Designing a minibinder against a GNAT family protein

The target is a GNAT family protein from Actinomycetes.

Target sequence: MTSVRIVQLDLEAIRALAGGDLDAAQRLAPAGGDLDAAQRLAPVPLSPWLVSEHPRSVWRRRAAQVVETPADLAWVTGLIVADEIGQAVGAGGFHAAPDEHGMVEAGYGVDPDFQRRGYARATLRTLIARARSEPAARVFRLTISPDNGPSLALARQFPFVEVGEQWDDEDGLETIYEMPVV

Starting binder: MRKLRLGIGEEAVEYLSSLTPEELARWDAWFDEKAKEMEEEYGPEGYRRNRRRWRRFRRRYLR

A model of the two together, with the target as the first chain:
Amino acid sequence: MTSVRIVQLDLEAIRALAGGDLDAAQRLAPAGGDLDAAQRLAPVPLSPWLVSEHPRSVWRRRAAQVVETPADLAWVTGLIVADEIGQAVGAGGFHAAPDEHGMVEAGYGVDPDFQRRGYARATLRTLIARARSEPAARVFRLTISPDNGPSLALARQFPFVEVGEQWDDEDGLETIYEMPVV
Amino acid sequence: MRKLRLGIGEEAVEYLSSLTPEELARWDAWFDEKAKEMEEEYGPEGYRRNRRRWRRFRRRYLR
Repeated sequence: MTSVRIVQLDLEAIRALAGGDLDAAQRLAPAGGDLDAAQRLAPVPLSPWLVSEHPRSVWRRRAAQVVETPADLAWVTGLIVADEIGQAVGAGGFHAAPDEHGMVEAGYGVDPDFQRRGYARATLRTLIARARSEPAARVFRLTISPDNGPSLALARQFPFVEVGEQWDDEDGLETIYEMPVV
Repeated sequence: MRKLRLGIGEEAVEYLSSLTPEELARWDAWFDEKAKEMEEEYGPEGYRRNRRRWRRFRRRYLR
């Protein structure tokens, strides 16, 4: 069974990725997953995709967001690490800490070179489990363009319910999918 | 008319089957609230259709 970990980053690492500095981000990213702090600092290889145009736009947004709202640091986009190959293959996380209604919205992307290996499915499982473990999180949201067939197919495997639509200034019409997390 | 389509894939069955009775009851209450929102928008048939889908899923996969 494919598994991933979502490795949270500190602000310095997020800024390195936002600036396109893969080497600095490589040095700053923790290995994750090990309770021994020294081993947790050992780096994993980062996909160059993580500093491509779209991921960098996300890193820039998260860097600015965390400066304004430090509590969001524990929730926002981190590295998707594929344990079986010891490598970061994507980026994923929540848009923010749970809102006043307990809603968390997730987003993720997998490097095209690592797609179709179950990493997106494993990421969504992991993010749902994280939200379920958090008392303040009560509803898990995805927003997906109707044109994004792969994301729609994945969401249909989970107990999401289509609950509405929204207009995104950058992405246009998006369908809102939610599931309660208990 | 918009439908409250519940995902019924392998992940959904696994997730919902793992819930305690209390957790499943909270999930069921949430679904009922969303179905009522559909009734307000699309009338009683919208509510009944969506509740039937949920009850059918529960009977087939969770009981």

Every structure and binding effect described here is predicted by computation, not measured.

1. E10N + Y15W is predicted to be deleterious. In the binder's first helix, Asn10 lacks the charge that paired Glu10 with target Arg121. The bulkier Trp15 keeps the tyrosine's hydrophobic partners on the target, Ile128, Pro159 and Met179, but trades Arg132 for Val181. Either replacement could be responsible.

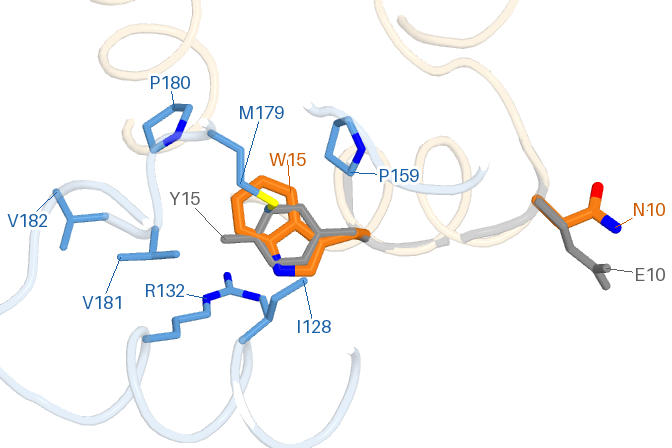
Y15W and E10N near target Ile128, Arg132, Pro159 and Met179, with old side chains gray, new ones orange and target residues blue. Only one of the repeated predictions is pictured each time, with dashes for its possible hydrogen bonds; the text goes by what most predictions agree on, which may be fewer bonds.

2. With I8V + E11R + W30N + F31D, predicted affinity is far lower, and the mutant cannot be placed reliably. Binder Glu11 formed salt bridges with target Arg121 and Arg125, which an arginine would probably repel. In the second helix, small polar residues also replace the aromatic rings that covered target Val161.

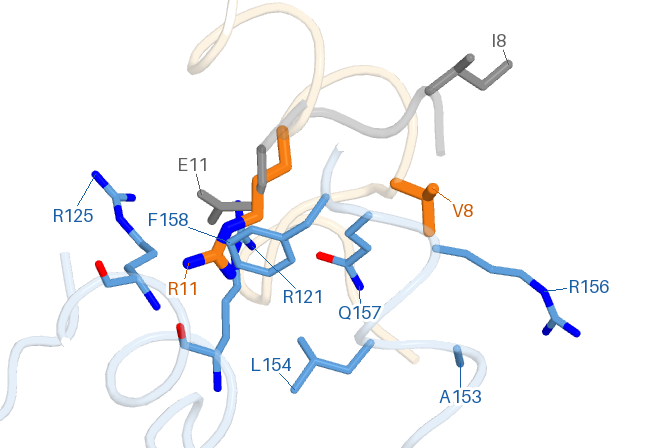
E11R and I8V overlaid on the earlier pose, near target Arg121, Arg125 and Arg156.

3. W30F + W54R is predicted to be harmful. Binder Phe30 still lies against target Val161, Glu178 and Pro180, but the smaller ring no longer reaches Val163. The salt bridge from binder Glu23 to target Arg132 also disappears. Position 54, in the third helix, has no lasting target contact before or after.

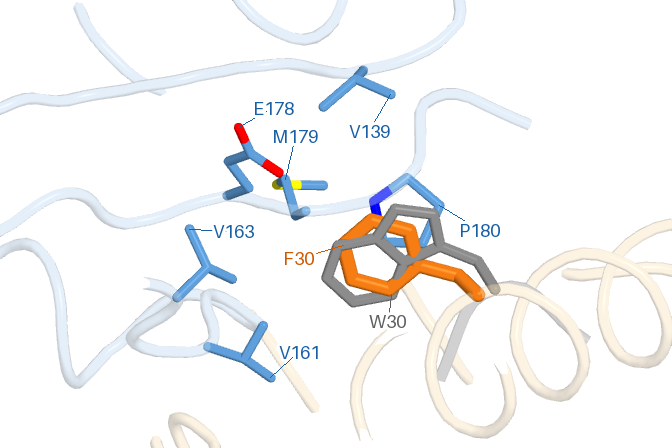
W30F beside target Val161, Val163, Glu178 and Pro180.

4. Predicted affinity falls sharply for E11H + R26F, and no dependable complex emerges. A mostly uncharged histidine is a poor substitute for binder Glu11 beside target Arg121 and Arg125. The rigid Phe26 may also fit less well against target Val182 than the flexible arginine did.

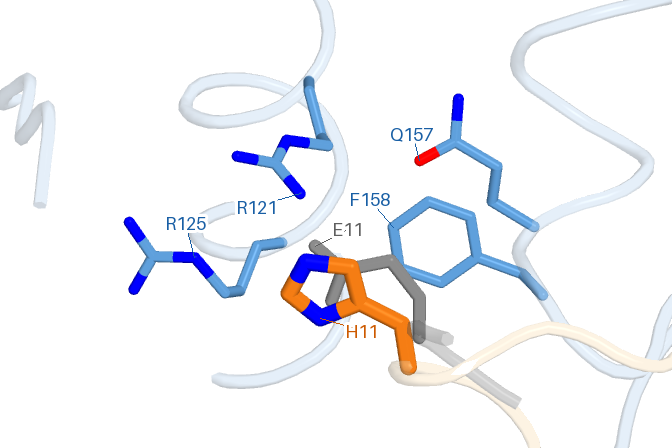
E11H near target Arg121, Arg125, Gln157 and Phe158.

5. A12L + E14A + Y15F + F31W is predicted to be strongly deleterious, leaving the binding position uncertain. Binder Ala12 sat close against target Phe158 and Pro159, where leucine may not fit. The mutant also removes the charge that linked Glu14 to target Arg125, drops the Tyr15 hydroxyl and enlarges the ring beside target Val161.

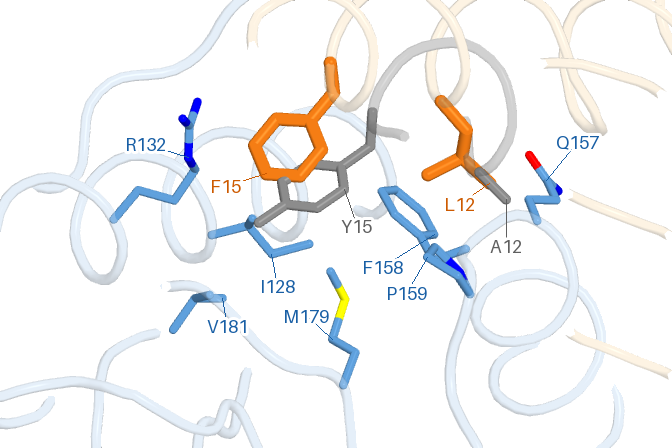
Y15F and A12L near target Ile128, Arg132, Phe158 and Pro159.

6. For I8W + Y15W, predicted affinity is lower. Binder Trp8 meets target Pro159 and hydrogen-bonds to the Phe160 backbone, while Trp15 adds target Val181 to its partners. However, the binder shifts, and Leu4, Leu6 and Gly7 in its opening loop lose contacts along target residues 159 to 161. The larger rings may displace more than they add.

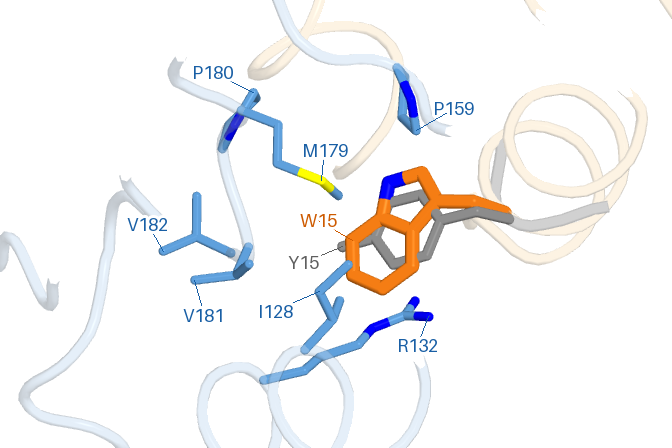
Y15W among target Ile128, Arg132, Pro159, Met179 and Val181.

7. Y15V + R26E is predicted to be harmful. Binder Val15 only grazes target Pro159 and Met179 and no longer reaches Ile128 or Arg132. Glu26 keeps the contact with target Val182 despite its reversed charge, so losing the broad tyrosine ring is the more visible cost.

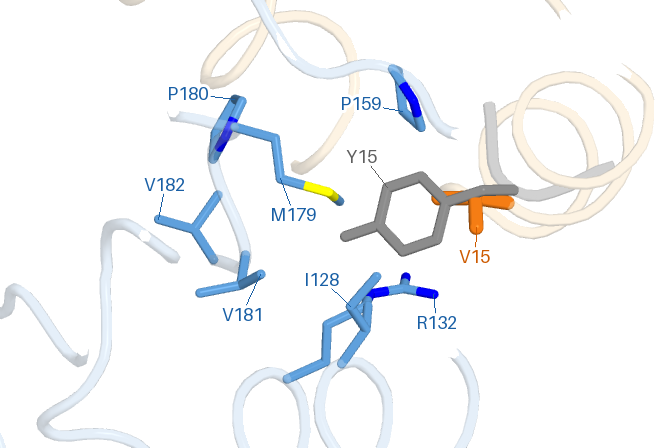
Y15V near target Ile128, Arg132, Pro159 and Met179.

8. Predicted affinity drops with R2A + K3R + G7N + W30Y. In the binder's loop, Ala2 leaves target Gly164, and positions 7 and 8 lose their backbone hydrogen bonds to target Phe160 and Arg156. Glycine may allow a bend that asparagine resists. Binder Tyr30 gains a hydrogen bond to target Glu178 but gives up Val163.

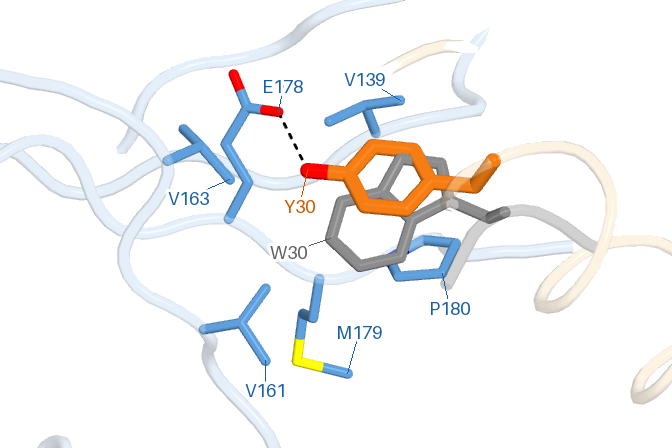
W30Y beside target Val161, Val163, Glu178 and Pro180.

9. R2A + L4I + W27F + W30Y is predicted to be deleterious. Binder Phe27 preserves the contacts with target Pro159 and Pro180, and Tyr30 again bonds to target Glu178. Yet neither Ile4 nor Tyr30 now sits firmly on target Val161 or Val163, suggesting that a polar gain does not repay lost hydrophobic cover.

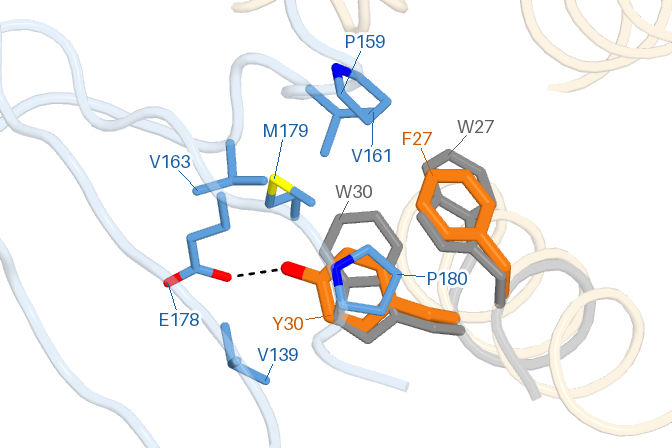
W30Y and W27F near target Pro159, Val161, Glu178 and Pro180.

10. The mutant R5W + E10L + A12M + E23I has lower predicted affinity. Hydrophobic residues at binder positions 10 and 23 remove salt bridges to target Arg121 and Arg132, and Trp5 finds no stable partner. Binder Met12 keeps target Phe158 but loses Pro159 and the backbone bond to Gln157. The binder shifts, perhaps to accommodate the longer side chain.

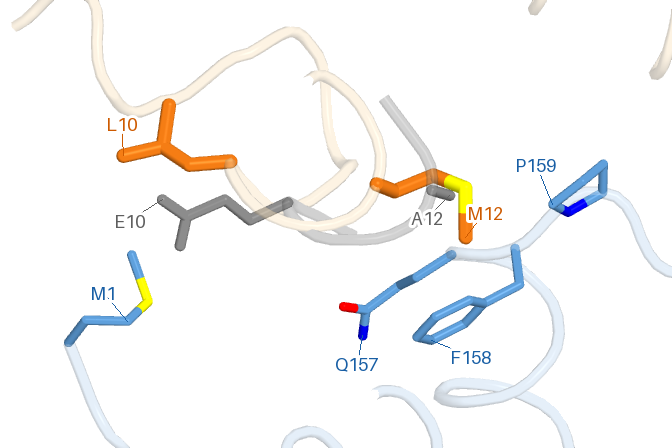
A12M and E10L near target Met1, Gln157, Phe158 and Pro159, with the old binder overlaid on the new pose.

11. G9T + E10D + E11R + A12M is predicted to be very harmful, and yields no trustworthy binding arrangement. All the replacements fall at the start of the binder's first helix. Arg11 plausibly repels target Arg121 and Arg125, while Met12 may crowd target Phe158 and Pro159.

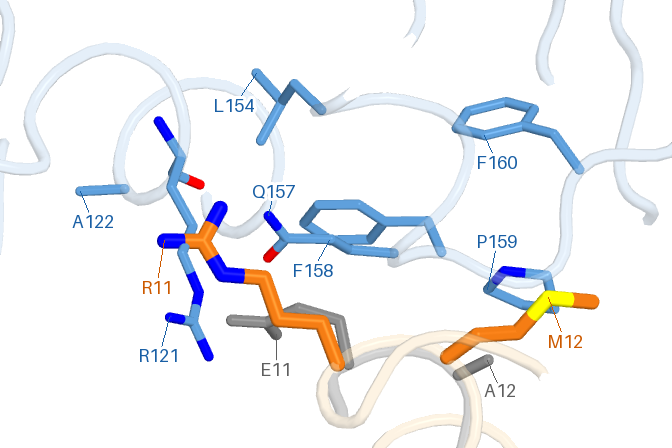
E11R and A12M overlaid on the earlier pose, near target Arg121, Phe158 and Pro159.

12. R2F + F31K is predicted to be neutral, so the starting binder remains the incumbent. The replaced residues lose their contacts with target Gly164 and Val161, respectively. Binder Met38 and Tyr47 pick up contacts along target residues 163 to 165, which may compensate.

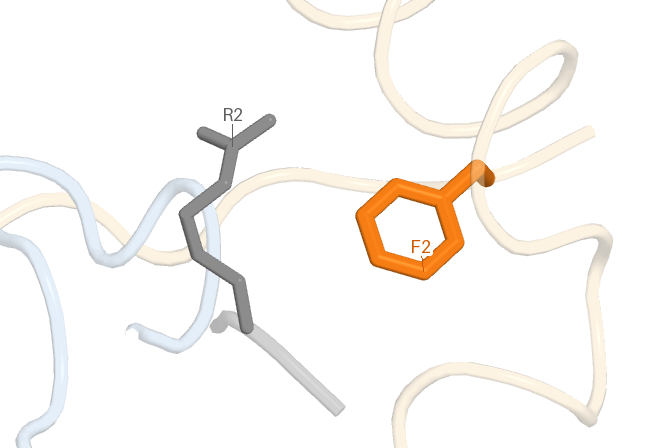
R2F, with the old binder overlaid on the new pose and no target residue close enough to draw.

13. K3E + S17D + D32E + R53N is predicted to be beneficial and becomes the incumbent. The contacts do not explain why. Position 3 only brushes target Glu162, the other sites have no stable partner, and binder Ile8 and Glu10 lose their bonds to target Arg156 and Arg121. A more negative binder might suit this arginine-rich surface.

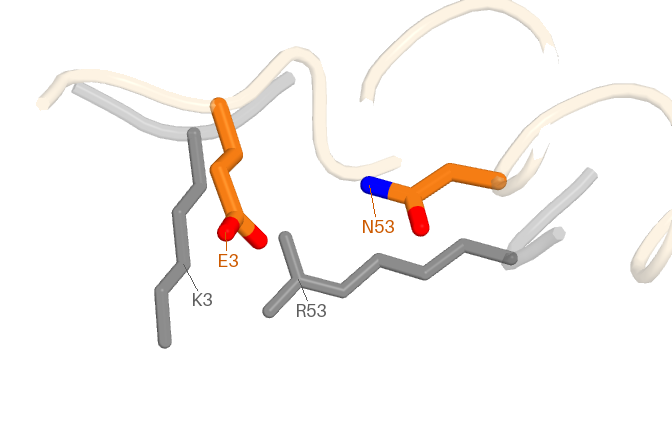
K3E and R53N, with no target residue close enough to draw.

14. Predicted affinity is higher with G9H + F31A + E41L + N50F, and these replacements are carried forward too. Binder Ala31 gives up target Val161, but Phe50 brings a hydrophobic ring from the third helix onto target Val163. His9 and Leu41 make little or no contact. The binder repositions, with Trp30 hydrogen-bonding to target Glu178 and Tyr42 to the target's Glu165 backbone. No single replacement can be credited.

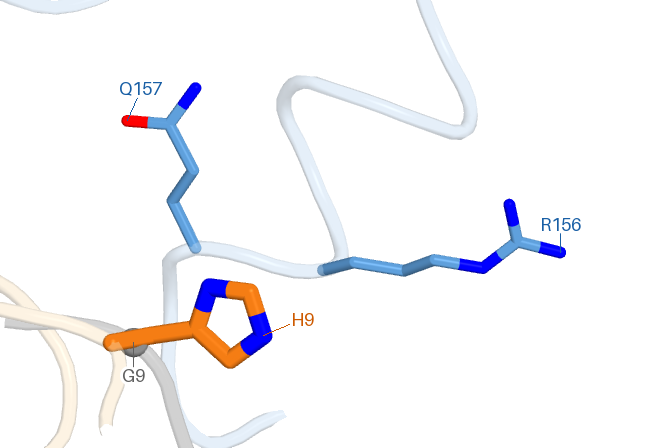
G9H beside target Arg156 and Gln157.

15. E10Q + K34R + W54F + F57H is predicted to be strongly deleterious. Binder Arg34 reproduces the lysine's contacts, including the salt bridge to target Glu178, and Gln10 contributes little. The likelier cost lies in the third helix. Phe54 scarcely reaches target Val161, and His57 exchanges phenylalanine's hydrophobic contact with target Pro159, Phe160 and Val161 for a hydrogen bond to the backbone.

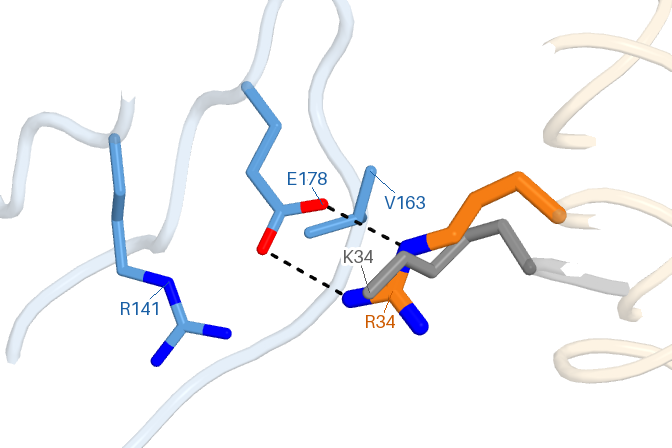
K34R beside target Arg141, Val163 and Glu178.

16. I8T + E45D is predicted to be helpful and takes over as the incumbent. Binder Thr8 lightly touches target Arg121 and Gln157, while Asp45 has no steady partner. The larger changes are indirect: binder Leu4 settles against target Ile128, Ala129 and Arg132, and Glu11 loses its salt bridges. The polar threonine may favor a loop shape that buries the leucine.

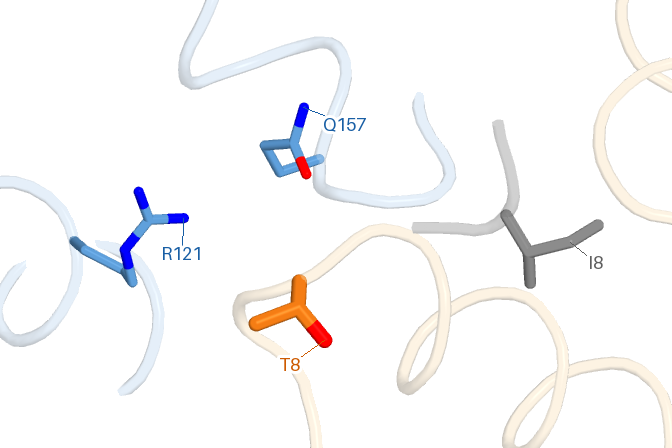
I8T near target Arg121 and Gln157, with the old binder overlaid on the new pose.

17. L4K + Y15Q + K34R + F57L gives much lower predicted affinity. Charged Lys4 abandons the target patch around Ile128, and Gln15 loses target Pro159 and the hydrogen bond to the Val182 backbone. The binder shifts and its Leu6 also comes away. Leu57 keeps its partners and Arg34 its salt bridge, which points toward positions 4 and 15.

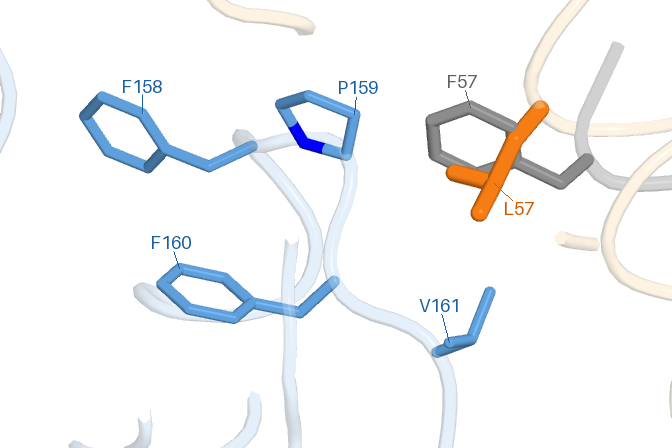
F57L beside target Pro159, Phe160 and Val161, with the old binder overlaid on the new pose.

18. E11D + Y42L is predicted to be very harmful, with no reliable placement on the target. Leucine cannot supply the hydrogen bond from binder Tyr42 to the target's Glu165 backbone. Glu11 had no stable target contact by now, but aspartate favors helices less and might unsettle the binder itself.

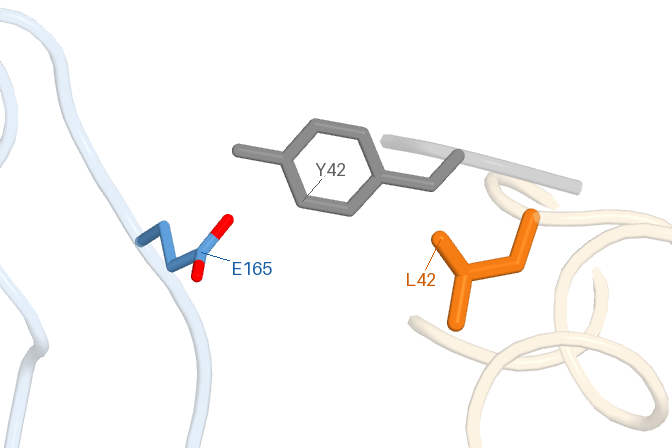
Y42L overlaid on the earlier pose, near target Glu165.

The best design is mutant 16, which combines the replacements of mutants 13, 14 and 16. Its predicted affinity is far higher than the starting binder's, and its interface is modelled with confidence.

Final binder: MRELRLGTHEEAVEYLDSLTPEELARWDAWAEEKAKEMEELYGPDGYRRFRRNWRRFRRRYLR

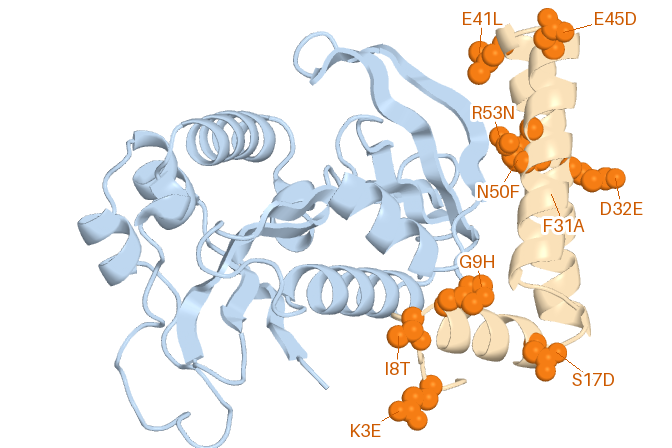
The final complex, with the target pale blue, the binder pale orange and side chains that differ from the start shown as orange spheres.

The predictions favor broad hydrophobic cover of the target's Phe158 to Val163 stretch and Met179 to Val182. Large aromatics supply most of it: binder Tyr15, Trp27 and Trp30, joined by Phe50, Trp54 and Phe57 from the third helix. They also favor a small Ala12 against target Phe158 and Pro159, and leucines at binder positions 4 and 6 against target Ile128. At the rim, binder Lys34 and Arg49 offer positive charges to target Glu178 and Glu165, while Tyr42 bonds to the target backbone.

The modelled results argue against shrinking Trp30, replacing Tyr15, enlarging Ala12 or putting polar residues at positions 4 and 57. They also favor keeping Glu11, even though its salt bridges prove dispensable. Because every mutant combines several replacements, these preferences are inferences from recurring patterns and changed contacts.